Nanobody design against a bacterial KANL3/Tex30 alpha/beta hydrolase-like domain-containing protein

Target sequence: MAGGHSFSGRMTSNAAAEAPLPNVQGIVFFSFPLHPAGKPGVERADHLDEVTVPMLFLSGTRDDLGHLDLLEPVVEKHPQATLHLIETADHGFKILKRTRKSDEDVYAELARVLVQWTTQIS

Starting nanobody, numbered sequentially along the chain: QVQLQESGGGLVQAGGSLRLSCAASGRAGALPLVGWFRQAPGKEREFVAAVNLLLGTTYYADSVKGRFTISRDNAKNTVFLQMNSLKPEDTAVYYCAGSNISRDPREPERYKYWGKGTQVTVSS

Folding the sequences together gives this model.
């Protein structure tokens, strides 16, 4: 697996769009940075048409750099892409404990989802 | 291009059982949300059951809870709907549906991929 949080994850996908990454079977994005805060747009996802490996997006529902109304359509048009949403989480995966329905630790949930996704794409 | 194929429908007497299968094929991307919907003649399509394959969580309509069980075989990329204690009211075309977004499992508009359906007929 390759990937990363925010910018480093997106740069991994830019490299994969230009040429296959050796021994990389999938890319994981922790808070994919679709647009700058306050400047909504989807052009930072244009290269994803050229990524040939499965992609996992782990994103918060309050991420100011990846508003859901823009991120969801991007994921939906890419059959190799999967989006798992962390309710109430922001770009840094900070949650609103008062409104979040799950009491599972956010990083434990992220790890569990990643492991399960890896099993599904093997 | 993701393809879903249902199987296992048929004719059964009230009180009987059927097991529906939904096999996914196509690109290797995960379908982390798989659901079953049904539509009887003259009725709107309704939610039956769903599974979140990333969390393991299952969801059921109240009308089937305790009678139907959704499960999966990760090795075969197949989701099953075990339907027990069938009633004539369960008669419908059953559709398998999939989404690459793990949210809103009861909402048909969440699901991008749909099978062609399999007929289930329960006689009294």
């Amino acid at each position: 697996m390759a990937g990363g949080h925010s910018f480093s994850g997106r740069m991994t996908s830019n490299a994969a769009a230009e040429a296959p990454l050796p021994n990389v079977q999938g890319i994981v994005f922790f808070s994919f940075p679709l647009h700058p805060a306050g400047k909504p747009g989807v052009e930072r996802a244009d290269h994803l048409d050229e990524v040939t490996v499965p992609m996992l997006f782990l994103s918060g529902t309050r991420d100011d750099l990846g508003h859901l109304d823009l991120l969801e359509p991007v994921v939906e048009k890419h059959p190799q892409a999967t989006l798992h949403l962390i309710e109430t989480a922001d770009h840094g995966f900070k949650i609103l404990k008062r409104t979040r329905k799950s009491d599972e630790d956010v990083y434990a949930e992220l790890a569990r989802v990643l492991v399960q996704w890896t099993t599904q794409i093997s | 291009q993701v393809q879903l194929q249902e199987s296992g429908g048929g004719l059964v007497q009230a009180g009987g059982s059927l097991r529906l299968s939904c096999a996914a094929s196509g690109r290797a991307g995960a379908l982390p949300l798989v659901g079953w919907f049904r539509q009887a003649p003259g009725k709107e399509r309704e939610f039956v059951a769903a599974v979140n394959l990333l969390l393991g969580t299952t969801y059921y309509a109240d009308s089937v809870k305790g009678r139907f069980t959704i499960s999966r075989d990760n090795a075969k990329n197949t989701v099953f709907l075990q339907m027990n204690s069938l009633k004539p009211e369960d008669t419908a075309v059953y559709y398998c549906a999939g989404s690459n977004i793990s949210r809103d499992p009861r909402e048909p508009e969440r699901y991008k991929y749909w099978g062609k359906g399999t007929q289930v007929t329960v006689s009294s």

The structures and effects described here are predictions from a structural model and have not been verified by experiment.

The first round tried I101F in the nanobody's CDR3, and computed binding went down. Ile101 had rested against the target's Glu72, Glu76 and Leu83. Phenylalanine kept those contacts and reached Val75, but the binder's adjacent Asn100 lost its packing and hydrogen bond with that same valine. The ring probably crowded its neighbour, and the starting design remained the baseline.

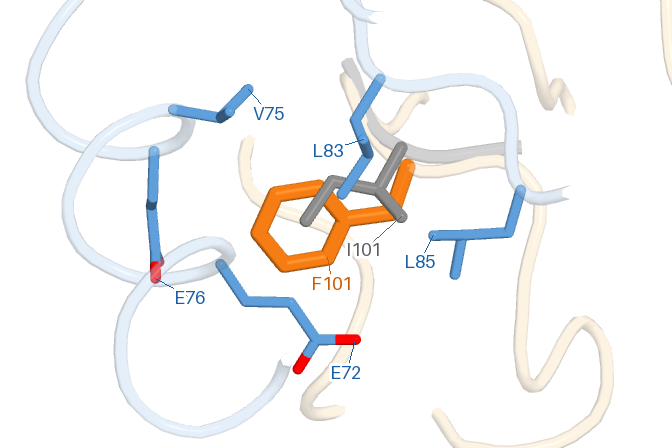
I101F beside target Glu72, Val75, Glu76 and Leu83, with the old side chain in gray, the new one in orange and target residues in blue. The close-ups each come from a single predicted structure, whose polar contacts are dashed; the discussion ignores those that don't recur across predictions.

L55F, in CDR2, underperformed in silico and was dropped. Leu55 had lain against target His84 while its backbone hydrogen-bonded to target Arg112. Phenylalanine touched His84, Glu109 and Arg112 but gave up the hydrogen bond, suggesting that the bulkier side chain shifted the backbone.

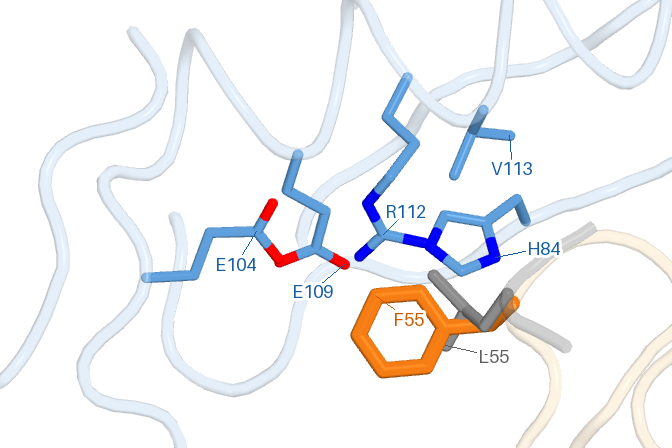
L55F with target His84, Glu109 and Arg112.

Back in CDR3, I101V left computed binding about level. Valine met the target's Glu72, Glu76 and Leu83 just as isoleucine had, so a smaller branched side chain seemed sufficient. The baseline kept Ile101.

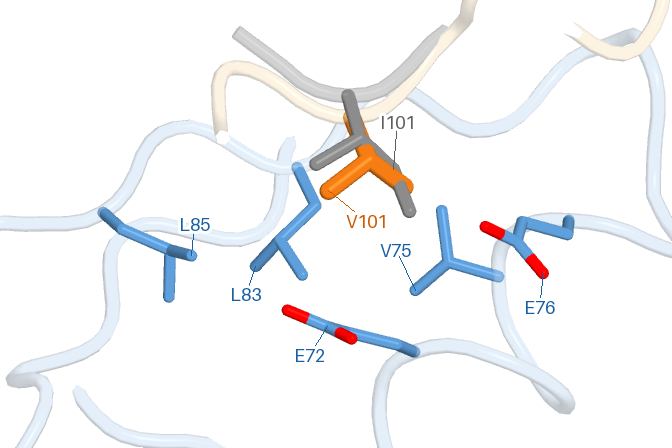
I101V with target Glu72, Glu76 and Leu83.

The CDR1 swap R27W made no appreciable predicted difference. Arg27 had no lasting contact with the target, whereas tryptophan leaned on Pro79 in a target loop, and the binder's Tyr113 gained a hydrogen bond to the backbone of target Glu76. These additions apparently counted for little, and the swap was not kept.

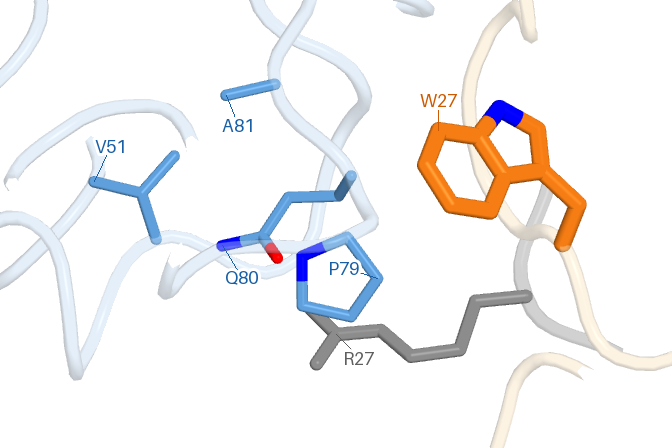
R27W near target Pro79 and Gln80.

L54D, in CDR2, brought a large predicted loss. Leu54 had nestled against Val113, Gln116 and Trp117 on a target helix, and with aspartate the model could not place the nanobody reliably. Burying a carboxylate against valine and tryptophan would strip away its water with little in return, a likely cause of the loss.

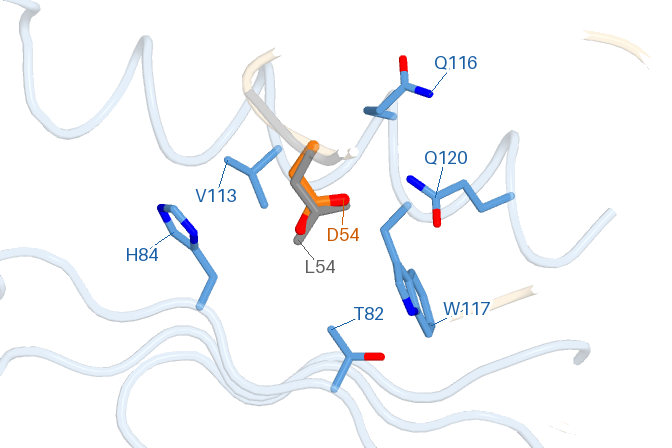
L54D laid onto the earlier design's pose, with target Val113, Gln116 and Trp117.

With L54E, computed binding also fell sharply, and no dependable complex emerged. Glutamate is longer than aspartate but carries the same charge, so extra reach evidently could not replace leucine's nonpolar contact with the target helix. Leu54 stayed.

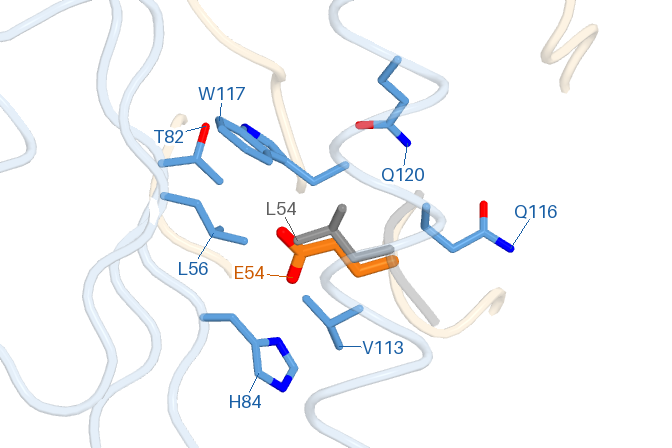
L54E with target Val113, Gln116 and Trp117.

G29D, in CDR1, performed about as well as the baseline in silico. Gly29 had only grazed the target's Pro79 and Gln80, while aspartate lay against Ile121. The binder's Arg27 gained hydrogen bonds to target Thr82 and the backbones of Pro79 and Ala81. In exchange, binder Ala30 let go of Thr82 and Gln120, and Leu54 of Gln116. The gains and losses seemed to cancel, and glycine was retained.

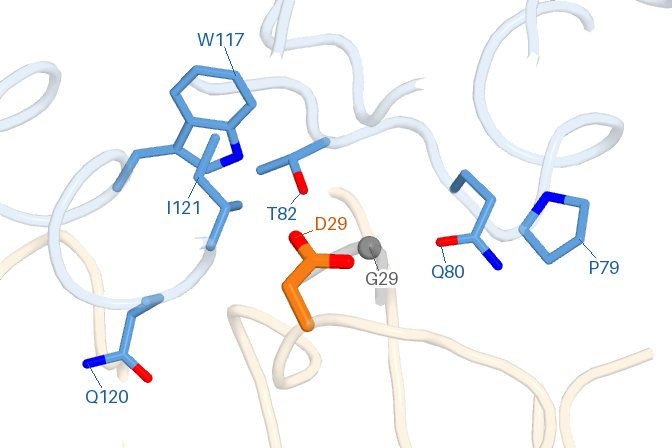
G29D with target Pro79, Gln80 and Ile121.

The next round combined G29Q and L31Y in CDR1 with N100M and I101H in CDR3, for a large predicted loss. The binder's Gly29 and Leu31 had hardly met the target, but Asn100 had hydrogen-bonded to the backbones of target Val75, His78 and Ala81, which a methionine side chain could not be expected to do. Histidine also put a polar ring where Ile101 had met target Leu83. With no reliable pose, no single swap could be blamed, and all were discarded.

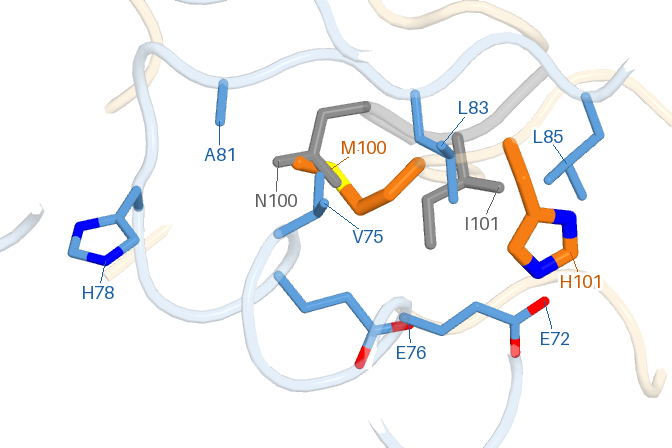
N100M and I101H with target Glu72, Val75, His78, Ala81 and Leu83.

L54T underperformed by a wide margin in silico, again leaving the binder's placement uncertain. Threonine is uncharged, so charge alone could not explain the losses at this position. The target's Val113 and Trp117 appeared to need a sizeable nonpolar partner, and the baseline kept its leucine.

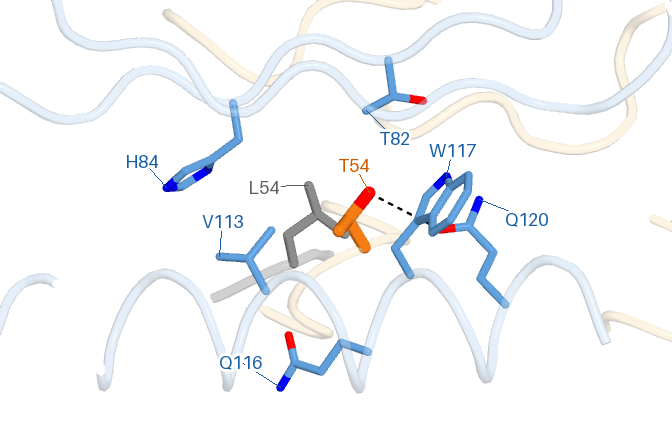
L54T with target Val113, Gln116 and Trp117.

N100R, in CDR3, produced a predicted gain. Like asparagine, arginine hydrogen-bonded to the backbones of target Val75, His78 and Ala81 and kept the main-chain pairing with Leu83. It added a backbone hydrogen bond and a salt bridge to Glu76, and its packing moved from Val75 and Ala81 to Glu76 and Pro79. The end of a helix exposes carbonyl oxygens, and these, together with the nearby glutamate, probably suited a long, positively charged donor. This design became the baseline.

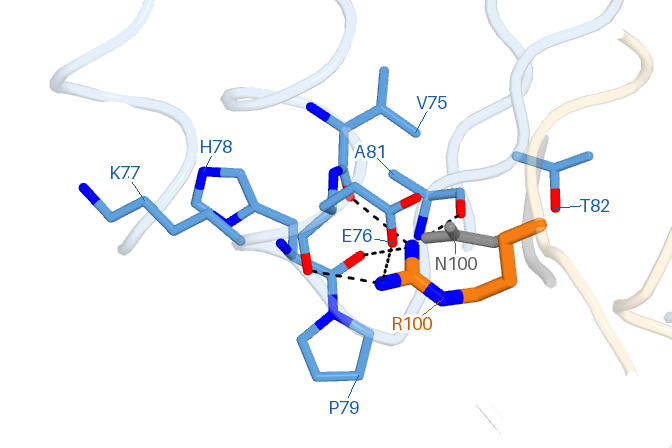
N100R with target Val75, Glu76, His78, Pro79 and Ala81.

On that background, G29F left computed binding essentially unchanged. Where glycine had made no persistent contact, the ring lay on the target's Pro79 and Gln80, and binder Ile101 picked up target Val75. Covering this loop seemed to offer little, and the swap was set aside.

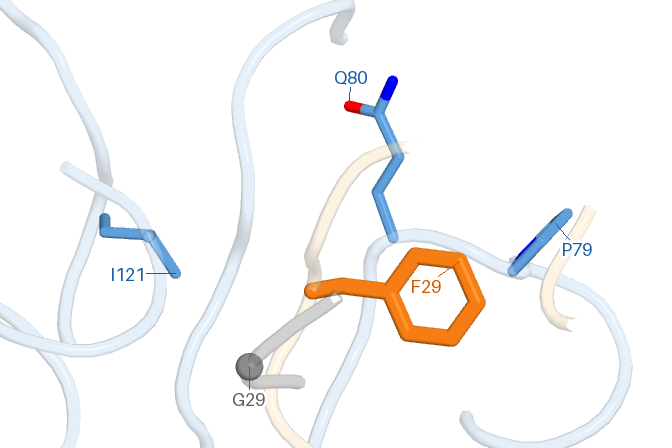
G29F, with the old binder laid onto the new pose, near target Pro79, Gln80 and Ile121.

S102Q, in CDR3, gave a predicted loss and was not adopted. Ser102 had sat along a target strand, pairing main chains with Leu83 and hydrogen-bonding to His84 and the backbone of Leu85. Glutamine kept the pairing and still touched His84 but lost the other hydrogen bonds, probably because it was too long for the space. New contacts from binder Ile101 to target Val75 and from binder Lys112 to target Glu76 did not compensate.

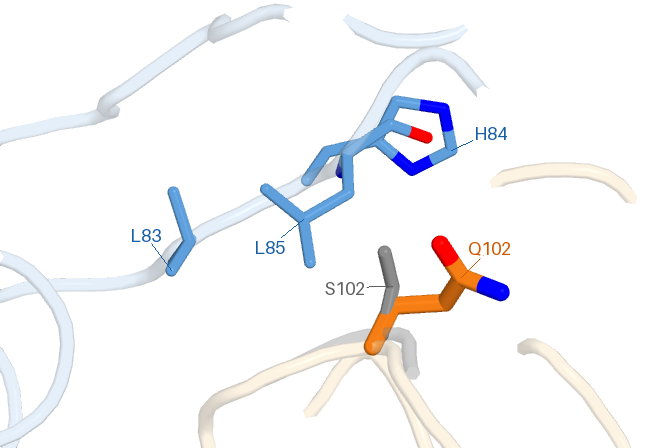
S102Q with target Leu83, His84 and Leu85.

The CDR1 swap A30S was roughly neutral in silico. Alanine's backbone hydrogen bond to target Thr82 disappeared, and serine merely brushed Gln120. In CDR3, Ile101 reached target Leu85, Ser102 switched to a main-chain bond with that residue, and Arg110 lost its salt bridge to target Glu72. These changes may have offset each other, and Ala30 stayed.

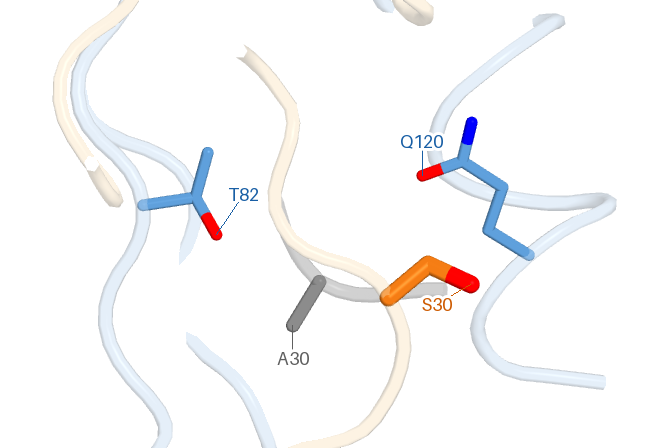
A30S with target Thr82 and Gln120.

K112R, also in the binder but in CDR3, barely moved computed binding. Lysine had rested against target Glu76, and arginine added a salt bridge to it. That glutamate already paired with the binder's Arg100, which may explain why another positive partner added so little. The baseline was unchanged.

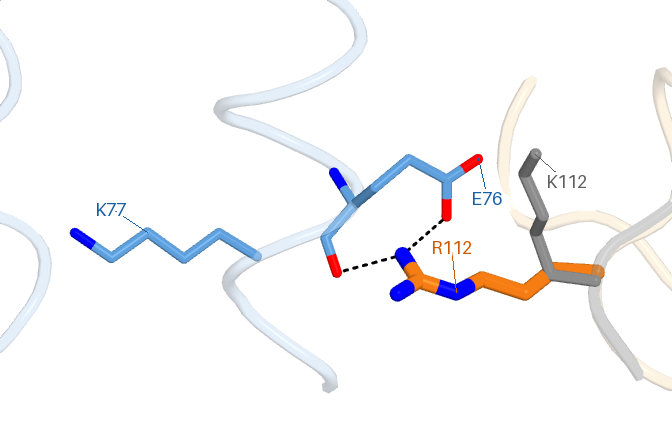
K112R with target Glu76 and Lys77.

With S102H, computed binding dropped steeply. Histidine retained the main-chain pairing with target Leu83 but none of serine's contacts with His84 or Leu85, although binder Ile101 gained target Val75. Taken with the glutamine result, this suggested little room beside the strand, and serine was kept.

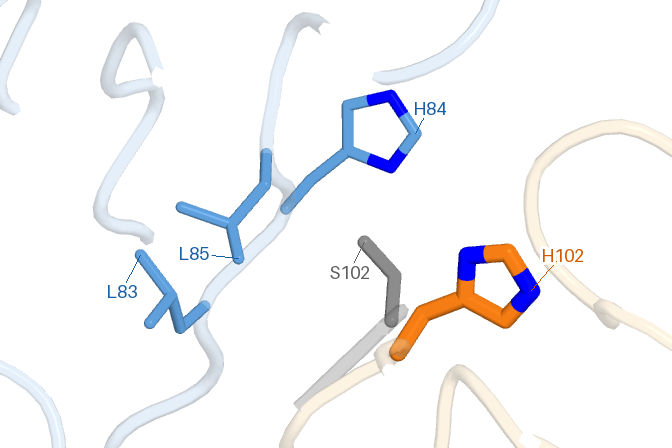
S102H with target Leu83, His84 and Leu85.

A round combining R27Y, L55Y, R100Y and S102Y, across all three CDRs, badly underperformed in silico and yielded no trustworthy pose. Binder Arg27 had been marginal, but the set removed Arg100's salt bridge to target Glu76 and put rings at binder positions 55 and 102, where rings had already fared poorly. Any of these could have contributed, and none was carried forward.

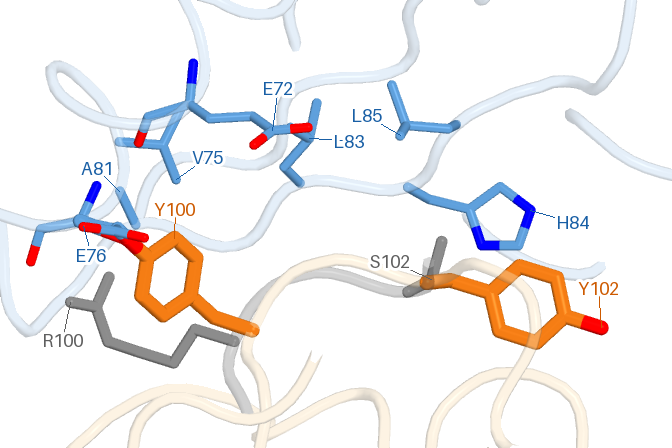
R100Y and S102Y with target Val75, Glu76, Leu83, His84 and Leu85.

L54F, in CDR2, outperformed the baseline in silico and replaced it. Phenylalanine kept leucine's contacts with the target's Val113, Gln116 and Trp117 and extended to Thr82 and His84, likely filling the space between helix and strand more fully. The backbone hydrogen bond to target Gln120 passed from binder Leu53 to Leu31, and the salt bridge to target Glu76 from Arg100 to Arg110. Binder Ile101 gained target Val75, while Leu55 lost target Val113.

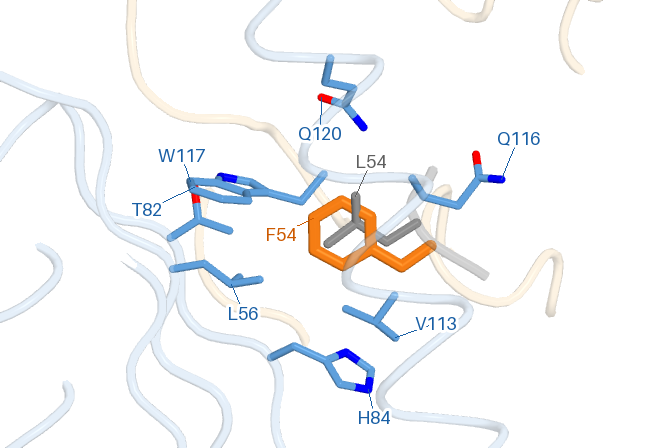
L54F with target Thr82, His84, Val113, Gln116 and Trp117.

G29F and P32V in CDR1, G56L in CDR2 and R103H in CDR3 together raised computed binding, and all were kept. Gly29 had made a main-chain bond to target Pro79. Phenylalanine instead settled against the target's Pro54, Gln80, Gln120 and Ile121, with a backbone hydrogen bond to Gln120. Binder Val32 touched target Thr82 as proline had, and binder position 56 stayed off the interface. His103 gave up arginine's salt bridge to target Glu72 and its contact with Leu85.

Elsewhere, binder Phe54 extended to target Leu56 and Gln120, and Arg27 met Pro79, while Ala30 lost its contact with Gln120 and Ser102 those with His84. The new nonpolar packing may have outweighed the losses, but G29F alone had been neutral on an earlier baseline, so no individual swap could take the credit.

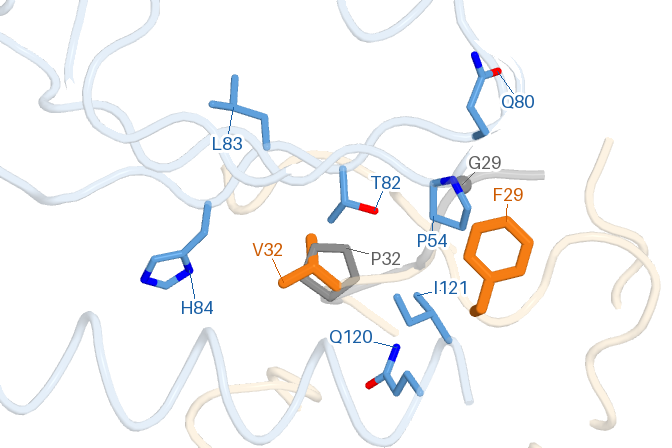
G29F and P32V, with the old binder laid onto the new pose, near target Pro54, Gln80, Thr82, Gln120 and Ile121.

The best design overall carried G29F, P32V, L54F, G56L, N100R and R103H. It far outperformed the starting nanobody in silico, with a confidently modelled interface.

Final sequence: QVQLQESGGGLVQAGGSLRLSCAASGRAFALVLVGWFRQAPGKEREFVAAVNLFLLTTYYADSVKGRFTISRDNAKNTVFLQMNSLKPEDTAVYYCAGSRISHDPREPERYKYWGKGTQVTVSS

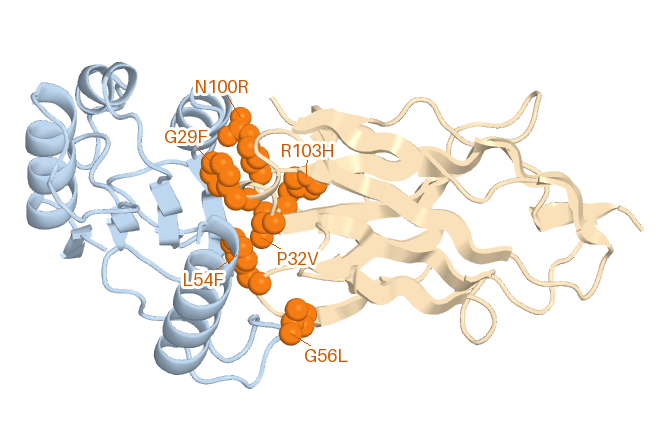
The whole final complex, with the target in pale blue, the binder in pale orange and side chains that differ from the start as orange spheres.

For this target, the predictions favored a large nonpolar side chain at binder position 54, facing target Val113 and Trp117, with phenylalanine ahead of leucine. At position 100 they favored arginine, able to donate hydrogen bonds to the target backbone around Val75 to Ala81 and to reach Glu76. Beside it they preferred isoleucine or valine at 101 and a small serine at 102, whose main chain paired with target Leu83. Leucine at 55 preserved a backbone bond to target Arg112. Phenylalanine at 29, near target Pro54 and Ile121, belonged to the best design, though its own contribution remained unproven.

The predictions argued against acidic or small polar residues at binder position 54, phenylalanine at 55 or 101, and bulkier replacements for Ser102. Extra packing on the target's Pro79 loop, or a further salt bridge to Glu76, brought no clear predicted benefit by itself.